# Fitting an antibody to a PucR helix-turn-helix domain

A surface that mixes long, charged side chains with prolines and small polar groups poses an awkward chemical problem. A binder must cover its nonpolar patches while replacing the hydrogen bonds that polar groups lose when water is pushed aside. The target here was a PucR C-terminal helix-turn-helix domain-containing protein from an unclassified Streptomyces, and the binder was an antibody Fv. All structures and outcomes were computational predictions, untested by experiment.

Target sequence: MRWAETAVQLIKKDLLPQGEVLHCTERVEELVLLPAQELIDASARRCLAPLDGLSPTQSRRLAETLLAWIETPGGAPEVAARLGVHPQTARYRLRQIRELWGDAIDEPDQRFEMLLVLRAQRLRGDLAPAQD

Starting antibody: VH: EVQLQQSGPELVQPGASVKISCKTSGYTFTDYYMHWVKQSHGKSLEWIGGIGDSESFTSYKQSFKDKATLTVDKSSSTAYMELNSLTSEDSAVYYCATDDFDYWGQGTLVTVSA VL: DILLTQSPAILSVSPGERVSFSCRASQSVSKFLHWFQQRINGSPRLLIEYASKSASGIPSRFSGSGSGTDFTLTINSVESEDIADYYCQQSRSDPVTFGSGTKLEIK

Folding the sequences together gives this model.
């Protein structure tokens, strides 16, 4: 597998910057996740199915909250800080997520698959970038 | 531009119920949790509970679970709090607030006459 | 429930002085402590969130500090419009709780 060839294909699709020197070992997530968009979309249809009945705006907000929850050790206050919202906003959205998925969000393999899908969606611009 | 307009003051008898409204504008009503806060004269602020886009998304402080009922009307962007079985201890100013606590209604004075 | 103890109950200062408000939590709330101002006959106004981050539109003379259990709100140079009650609030644990308040008076 040649990482440079993968990077050239992603640049042609405007998924990586053009005209910059690319250090492939600094772009591992992009080089692994962005070429796999068809697999990512198939996985998203399964693991994010509970979002299908929501408006696009609410779906994005809950997806962003779910990603923050998976990435963040701790509870709602820490999720809130990562999202840049008040802790009660985060608690409300986490309750909605719990009602939609039930205990599946606690299952480690499910969380890992959700993490992969949501990270790929953020990389391609479907979700807001991470907060500091 | 965000505004929360509460219903006017209430003078009620012990044992009655009262329903306070909080009409919102300047944001998408269903995107954020609405808080309700009590302030008795000479006392601090006390969180009562909150509600999202329906009654299925409510939470209450334990001491208010049998006292307050929170509802919403999404079509009018209005939240409601009903207080039942009023006593003099329920005399207070009641506030609604946005989920960031950055915008507050003007307060509704409830006075329970002895 | 997390108890927030504010001291003193009343602060009386002259215009231009520096004043500090204390808030102590009964257990750690990390940085999830917020400060509110309430002028007479007014609604609460958010001043500081996450212990030290100024809310939108808040004058720079207001600042916050602390983490864990001990928190401070500071007004660097008090103005007459700062006459108000000041409350801390924790959002680390359910339910959200508020402190007892400190009244600021201007001599």
């Amino acid at each position: 597998m040649r990482w440079a060839e993968t990077a050239v294909q992603l640049i042609k699709k405007d998924l990586l910057p053009q005209g910059e020197v690319l250090h492939c070992t600094e772009r591992v997530e992009e080089l692994v996740l962005l070429p796999a968009q068809e697999l990512i979309d198939a996985s998203a249809r399964r693991c994010l199915a509970p979002l299908d009945g929501l408006s696009p705006t609410q779906s994005r907000r809950l997806a962003e909250t779910l990603l923050a929850w998976i990435e963040t050790p701790g509870g709602a206050p820490e999720v809130a800080a990562r999202l840049g919202v008040h802790p009660q906003t985060a608690r409300y959205r986490l309750r909605q997520i719990r009602e939609l998925w039930g205990d599946a969000i606690d299952e480690p393999d499910q969380r890992f698959e959700m993490l992969l899908v949501l990270r790929a969606q953020r990389l391609r611009g479907d979700l807001a970038p991470a907060q500091d | 531009e965000v505004q929360l307009q509460q219903s006017g003051p209430e003078l009620v008898q012990p044992g009655a119920s009262v329903k306070i409204s909080c009409k919102t504008s300047g944001y998408t009503f269903t995107d954020y949790y609405m808080h309700w806060v009590k302030q008795s004269h000479g006392k601090s602020l006390e969180w009562i509970g909150g509600i999202g886009d329906s009654e299925s998304f409510t939470s209450y402080k334990q001491s208010f679970k049998d006292k307050a009922t929170l509802t919403v009307d999404k079509s009018s962007s209005t939240a409601y709090m009903e207080l039942n079985s009023l006593t003099s201890e329920d005399s207070a100013v009641y506030y609604c607030a946005t989920d960031d606590f950055d915008y507050w209604g003007q307060g509704t004075l409830v006075t329970v006459s002895a | 429930d997390i108890l927030l103890t504010q001291s003193p109950a009343i602060l009386s200062v002259s215009p231009g002085e520096r004043v500090s408000f204390s808030c102590r939590a009964s257990q750690s709330v990390s940085k999830f402590l917020h400060w509110f101002q309430q002028r007479i006959n007014g609604s609460p106004r958010l001043l500081i969130e996450y212990a030290s981050k100024s809310a939108s539109g808040i004058p720079s003379r207001f600042s916050g500090s602390g983490s864990g259990t001990d928190f401070t709100l500071t007004i660097n140079s008090v103005e007459s419009e700062d006459i108000a009650d000041y409350y801390c609030q924790q959002s680390r644990s359910d339910p959200v709780t508020f402190g007892s308040g400190t009244k600021l008076e201007i001599k």

Residues are numbered sequentially along each chain, without a standard antibody scheme. Antibody residues are marked heavy-chain or light-chain.

The site comprised a helical stretch from target Pro87 to Glu99, the preceding loop with Val85 and His86, and flanking patches around Pro77 and Arg61. Each trial modified the running best and was compared with it.

## The recognition surface from His86 to Glu99

Trial 1 made the heavy-chain substitution F57I, and scoring suggested poorer binding. In CDR-H2, heavy-chain Phe57 had rested against target Tyr92, Gln96 and Glu99. The variant could not be placed reliably on the target, so the cause remained unclear. The starting design stayed the running best.

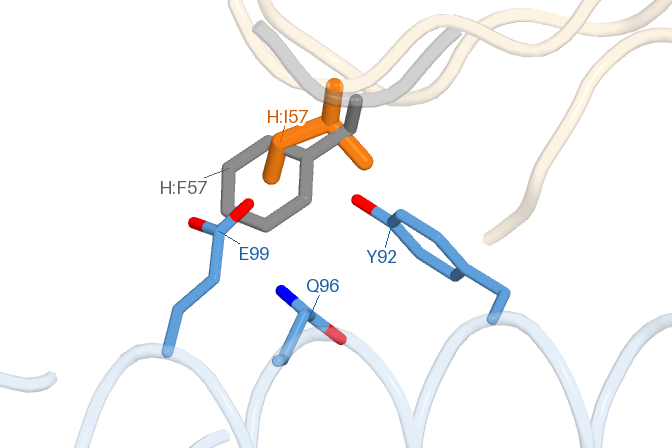
Heavy-chain F57I laid onto the earlier pose near target Tyr92, Gln96 and Glu99, with the old side chain gray, the new one orange and target residues blue. In every panel, a dashed line is a polar contact in that particular model; only those that persist from model to model count as bonds in the text.

Trial 2 combined heavy-chain F57I/D99S. All told, this variant was predicted to bind more strongly, and it became the running best. Heavy-chain Ile57 covered the same residues as the phenylalanine and also reached target Arg95. In CDR-H3, heavy-chain Asp99 had hydrogen-bonded to target Thr89 and, through its backbone, to His86, whereas serine directed both side-chain and backbone bonds to Thr89.

Since F57I alone had fared worse, D99S made the difference in that background, although it was never tried by itself. A neutral hydroxyl may have served Thr89 without the cost of stripping water from a carboxylate.

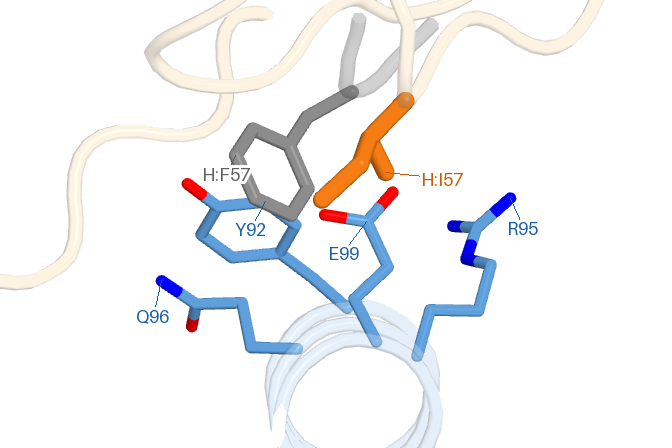
Heavy-chain F57I beside target Tyr92, Arg95, Gln96 and Glu99.

In trial 3, introducing light-chain V96L was predicted to lower binding sharply. Light-chain Val96, in CDR-L3, had lain against target Gln88, and the leucine variant yielded no dependable pose. Leucine reaches farther than valine and perhaps crowded this spot.

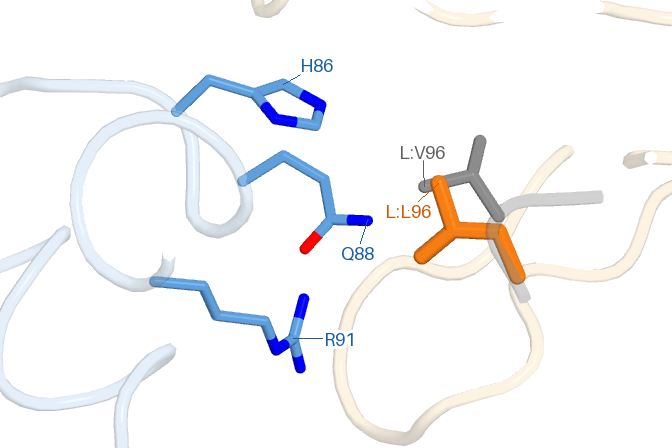
Light-chain V96L near target His86, Gln88 and Arg91.

Scoring heavy-chain F101S in trial 4 suggested much poorer binding. Heavy-chain Phe101, in CDR-H3, had contacted target His86, and with serine the model settled on no convincing complex. Removing the ring probably deprived the histidine of a broad nonpolar neighbor.

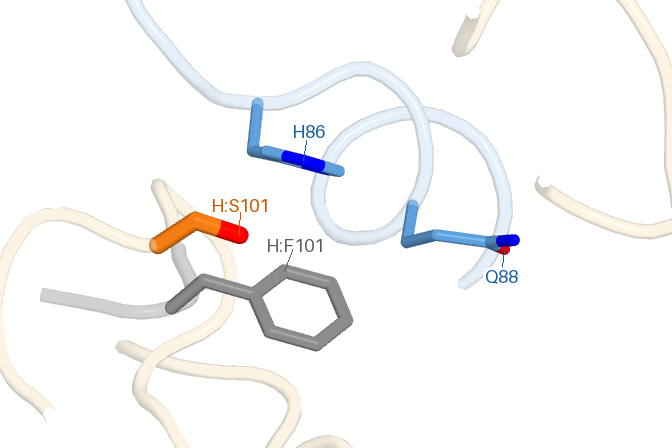
Heavy-chain F101S near target His86 and Gln88.

Trial 5 tried heavy-chain I57L. All told, the variant was predicted to bind about as well, and isoleucine was retained. Both isomers touched target Tyr92, Arg95, Gln96 and Glu99, suggesting that this patch was indifferent to where the side chain branched.

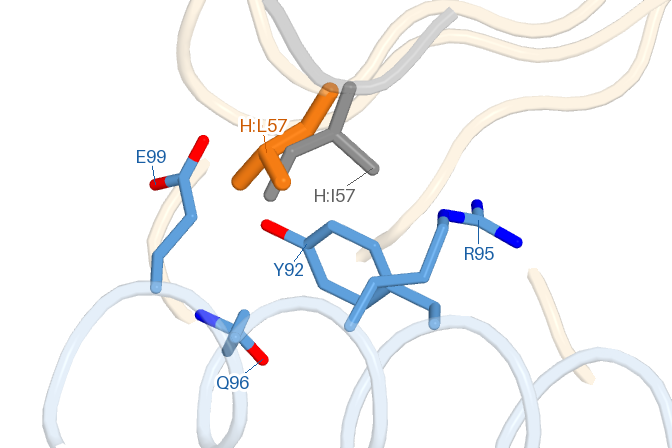
Heavy-chain I57L beside target Tyr92, Arg95, Gln96 and Glu99.

Introducing heavy-chain F101R in trial 6 was expected to weaken binding greatly, and again no trustworthy pose emerged. Arginine is large, but also flexible and charged. Taken with the serine result, this implied that the place beside target His86 called for a nonpolar, perhaps specifically aromatic, side chain.

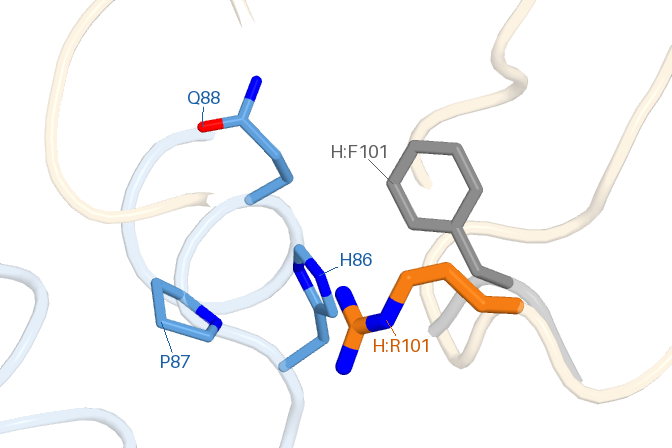
Heavy-chain F101R laid onto the earlier pose near target His86, Pro87 and Gln88.

## The light-chain face and the Arg61 edge

Scoring light-chain D94E in trial 7 suggested better binding, making this the running best. In CDR-L3, light-chain Asp94 had formed a salt bridge with target Arg91. Glutamate still leaned on Arg91, but paired with Arg95 instead and hydrogen-bonded to Gln88. Its extra methylene apparently brought new partners within reach of the same charge.

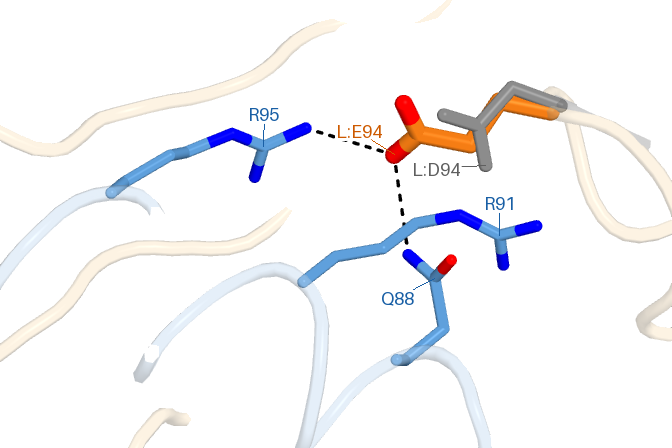
Light-chain D94E among target Gln88, Arg91 and Arg95.

Trial 8 paired light-chain F32I/S91G. All told, the variant was predicted to bind more weakly. In CDR-L1, light-chain Phe32 had covered target Pro77 and Glu78, while isoleucine touched Pro77 and Pro87. In CDR-L3, glycine kept the backbone hydrogen bond from light-chain Ser91 to target Arg91 but lost the serine's contact with Pro87. The bond between heavy-chain Ser99 and target Thr89 also disappeared. Neither substitution could be blamed individually.

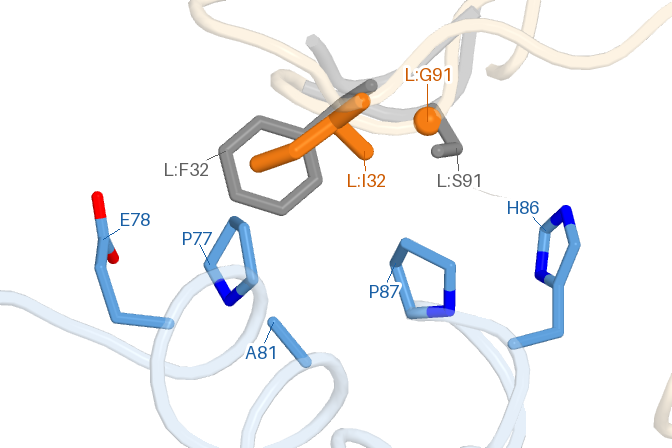
Light-chain F32I/S91G near target Pro77, Glu78, Ala81, His86 and Pro87.

In trial 9, introducing heavy-chain D31W was predicted to leave binding essentially intact, and aspartate was kept. Heavy-chain Asp31, in CDR-H1, had made a salt bridge with target Arg61, which tryptophan only grazed. That ion pair seemed to contribute little, as is common where water competes for charges.

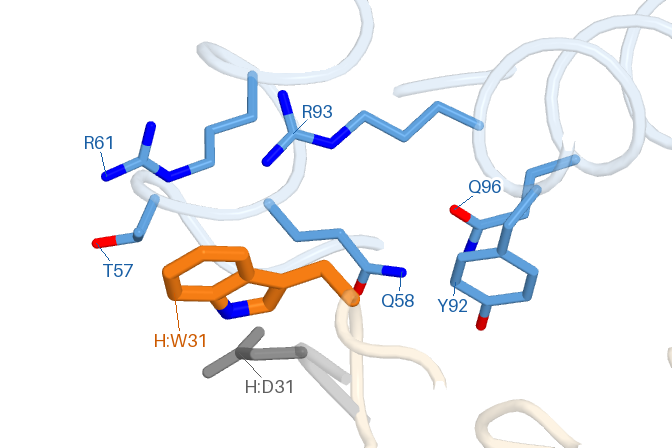
Heavy-chain D31W near target Gln58, Arg61, Tyr92 and Gln96.

Scoring light-chain Y50S in trial 10 suggested roughly unchanged binding, so the running best stood. Light-chain Tyr50, in CDR-L2, had touched target Ala81 and hydrogen-bonded to the backbone of Ala80 and Val85. Serine made no consistent contact. The contacts did not explain why losing them cost so little.

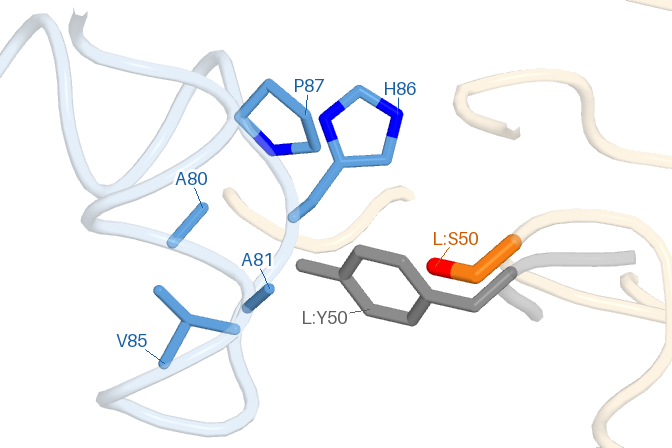
Light-chain Y50S near target Ala80, Ala81, Val85, His86 and Pro87.

Trial 11 tested light-chain S91L. All told, the variant was predicted to bind far more weakly and had no credible pose. Light-chain Ser91 had sat against target Pro87 with its backbone bonded to Arg91, an arrangement that probably left too little room for leucine.

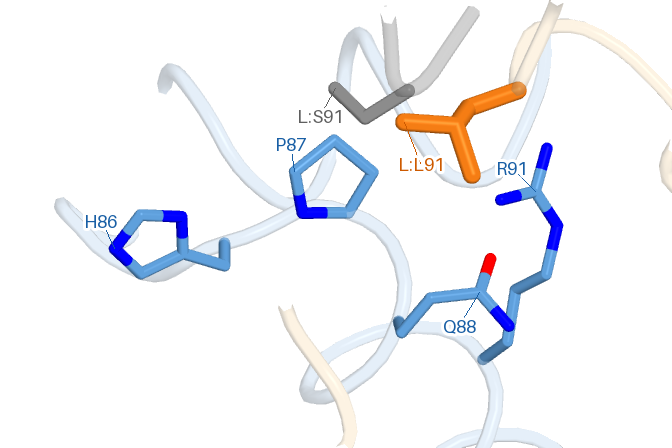
Light-chain S91L near target His86, Pro87, Gln88 and Arg91.

Introducing light-chain F32Y in trial 12 was expected to lower binding. Tyrosine stayed on target Pro77 and gained a hydrogen bond to its backbone, but gave up the phenylalanine's contact with Glu78. Satisfying the hydroxyl may have shifted the ring unfavorably, a reminder that an added hydrogen bond need not be a net gain.

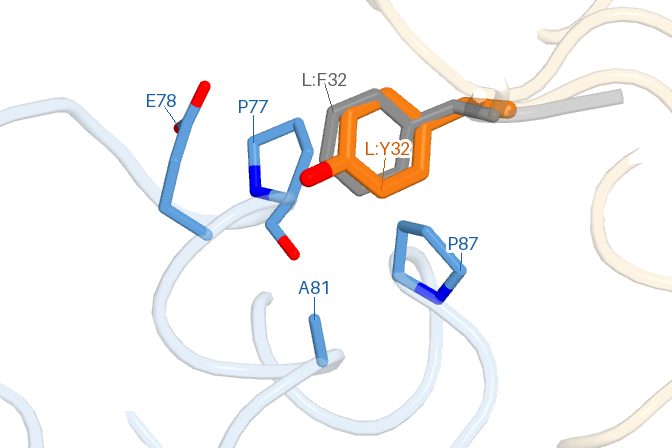
Light-chain F32Y beside target Pro77, Glu78, Ala81 and Pro87.

## Around Tyr92, Arg95 and the His86 loop

Scoring heavy-chain D31N/Y33D in trial 13 suggested much poorer binding, with no reliable placement on the target. These CDR-H1 substitutions removed the charge facing target Arg61 and the aromatic ring lying on Tyr92. Because heavy-chain position 31 had tolerated tryptophan, Y33D was the likelier cause, though it was not isolated.

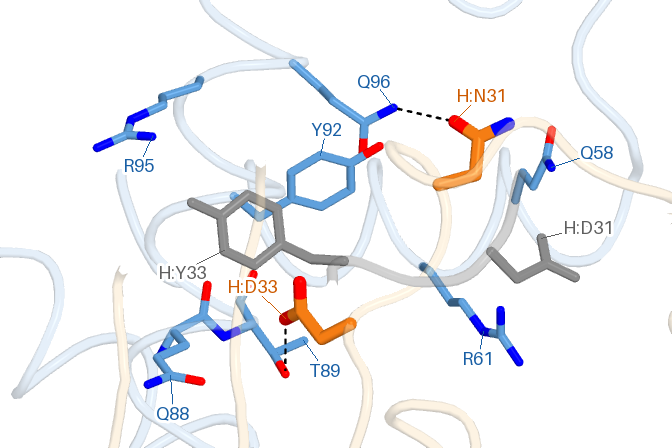
Heavy-chain D31N/Y33D near target Arg61, Gln88, Thr89, Tyr92 and Arg95.

Trial 14 made heavy-chain S59E. All told, the variant was predicted to bind more strongly and became the running best. Heavy-chain Ser59, in CDR-H2, had scarcely reached target Arg95, whereas glutamate lay along it and formed a salt bridge. Light-chain Glu94 also gained a salt bridge to target Arg91. The added carboxylate plausibly helped balance these neighboring positive charges.

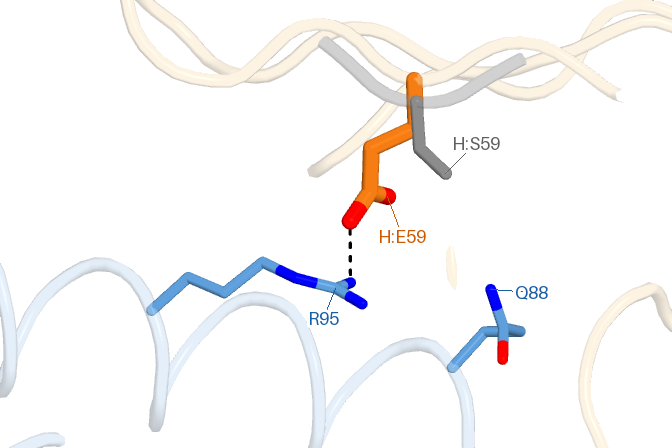
Heavy-chain S59E near target Gln88 and Arg95.

In trial 15, introducing light-chain S91T was predicted to lower binding steeply. Threonine preserved the serine's contacts with target Pro87 and Arg91 and additionally touched His86. However, light-chain His34 lost contact with target His86, and light-chain Glu94 lost its salt bridge to target Arg91. As with leucine, crowding was the likely explanation, here from just an added methyl group.

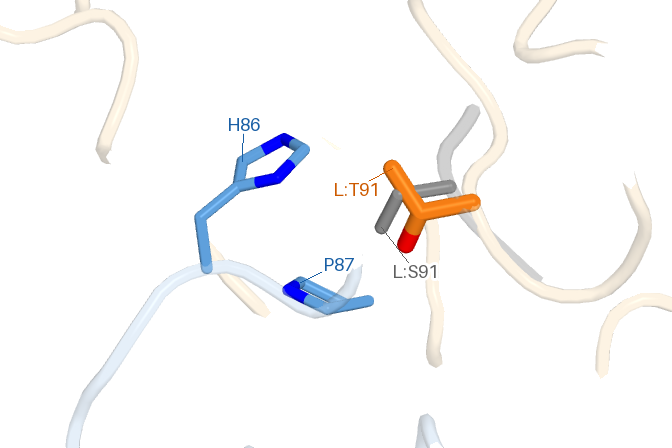
Light-chain S91T beside target His86 and Pro87.

Scoring heavy-chain D100H in trial 16 suggested far poorer binding. In CDR-H3, heavy-chain Asp100 had nestled against target His86, hydrogen-bonding to its backbone and to Thr89. Histidine instead touched Val85 and bonded to the backbone of Gly84, while heavy-chain Ser99 lost a bond to target Thr89. New contacts elsewhere did not compensate. The compact carboxylate seemed to suit the start of this helix, where exposed backbone NH groups typically welcome an acceptor.

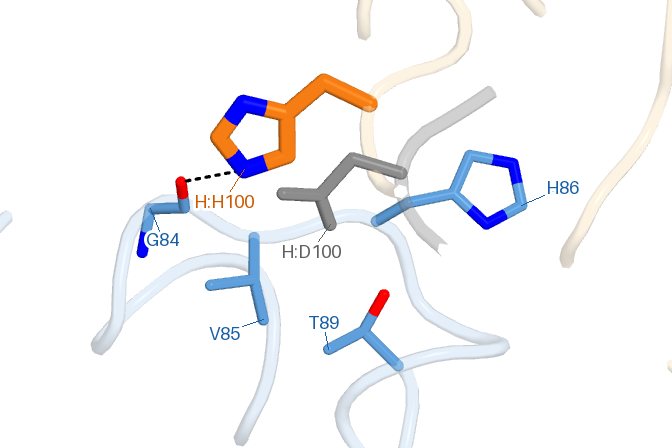
Heavy-chain D100H near target Gly84, Val85, His86 and Thr89.

## What the target asked of a binder

The best design overall came from trial 14 and carried heavy-chain F57I/S59E/D99S and light-chain D94E. Its modeled interface was confident, and it was predicted to bind far better than the starting antibody.

Final antibody: VH: EVQLQQSGPELVQPGASVKISCKTSGYTFTDYYMHWVKQSHGKSLEWIGGIGDSESITEYKQSFKDKATLTVDKSSSTAYMELNSLTSEDSAVYYCATSDFDYWGQGTLVTVSA VL: DILLTQSPAILSVSPGERVSFSCRASQSVSKFLHWFQQRINGSPRLLIEYASKSASGIPSRFSGSGSGTDFTLTINSVESEDIADYYCQQSRSEPVTFGSGTKLEIK

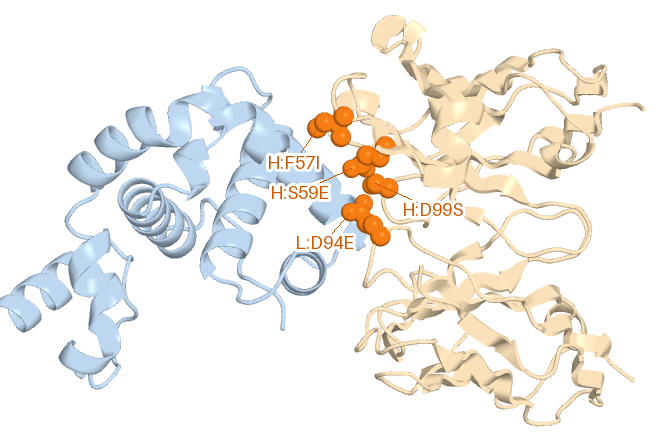
The final complex, with the target pale blue, the antibody pale orange and side chains that differ from the start as orange spheres.

The predictions favored a close fit around target His86 through Thr89: phenylalanine at heavy-chain 101, aspartate at heavy-chain 100, and small side chains such as light-chain Ser91 and Val96. Serine at heavy-chain 99 suited target Thr89, and with it either isoleucine or leucine at heavy-chain 57 served the Tyr92 patch. Glutamates at heavy-chain 59 and light-chain 94 were favored opposite target Arg95 and Arg91. Phenylalanine was preferred at light-chain 32, over target Pro77, and heavy-chain Tyr33 was probably worth preserving.

Heavy-chain 31 and light-chain 50 tolerated substitution despite their contacts. The changes to avoid, on these predictions, were extra bulk at light-chain 91 or 96, a polar or charged replacement for heavy-chain Phe101, and loss of the carboxylate at heavy-chain 100.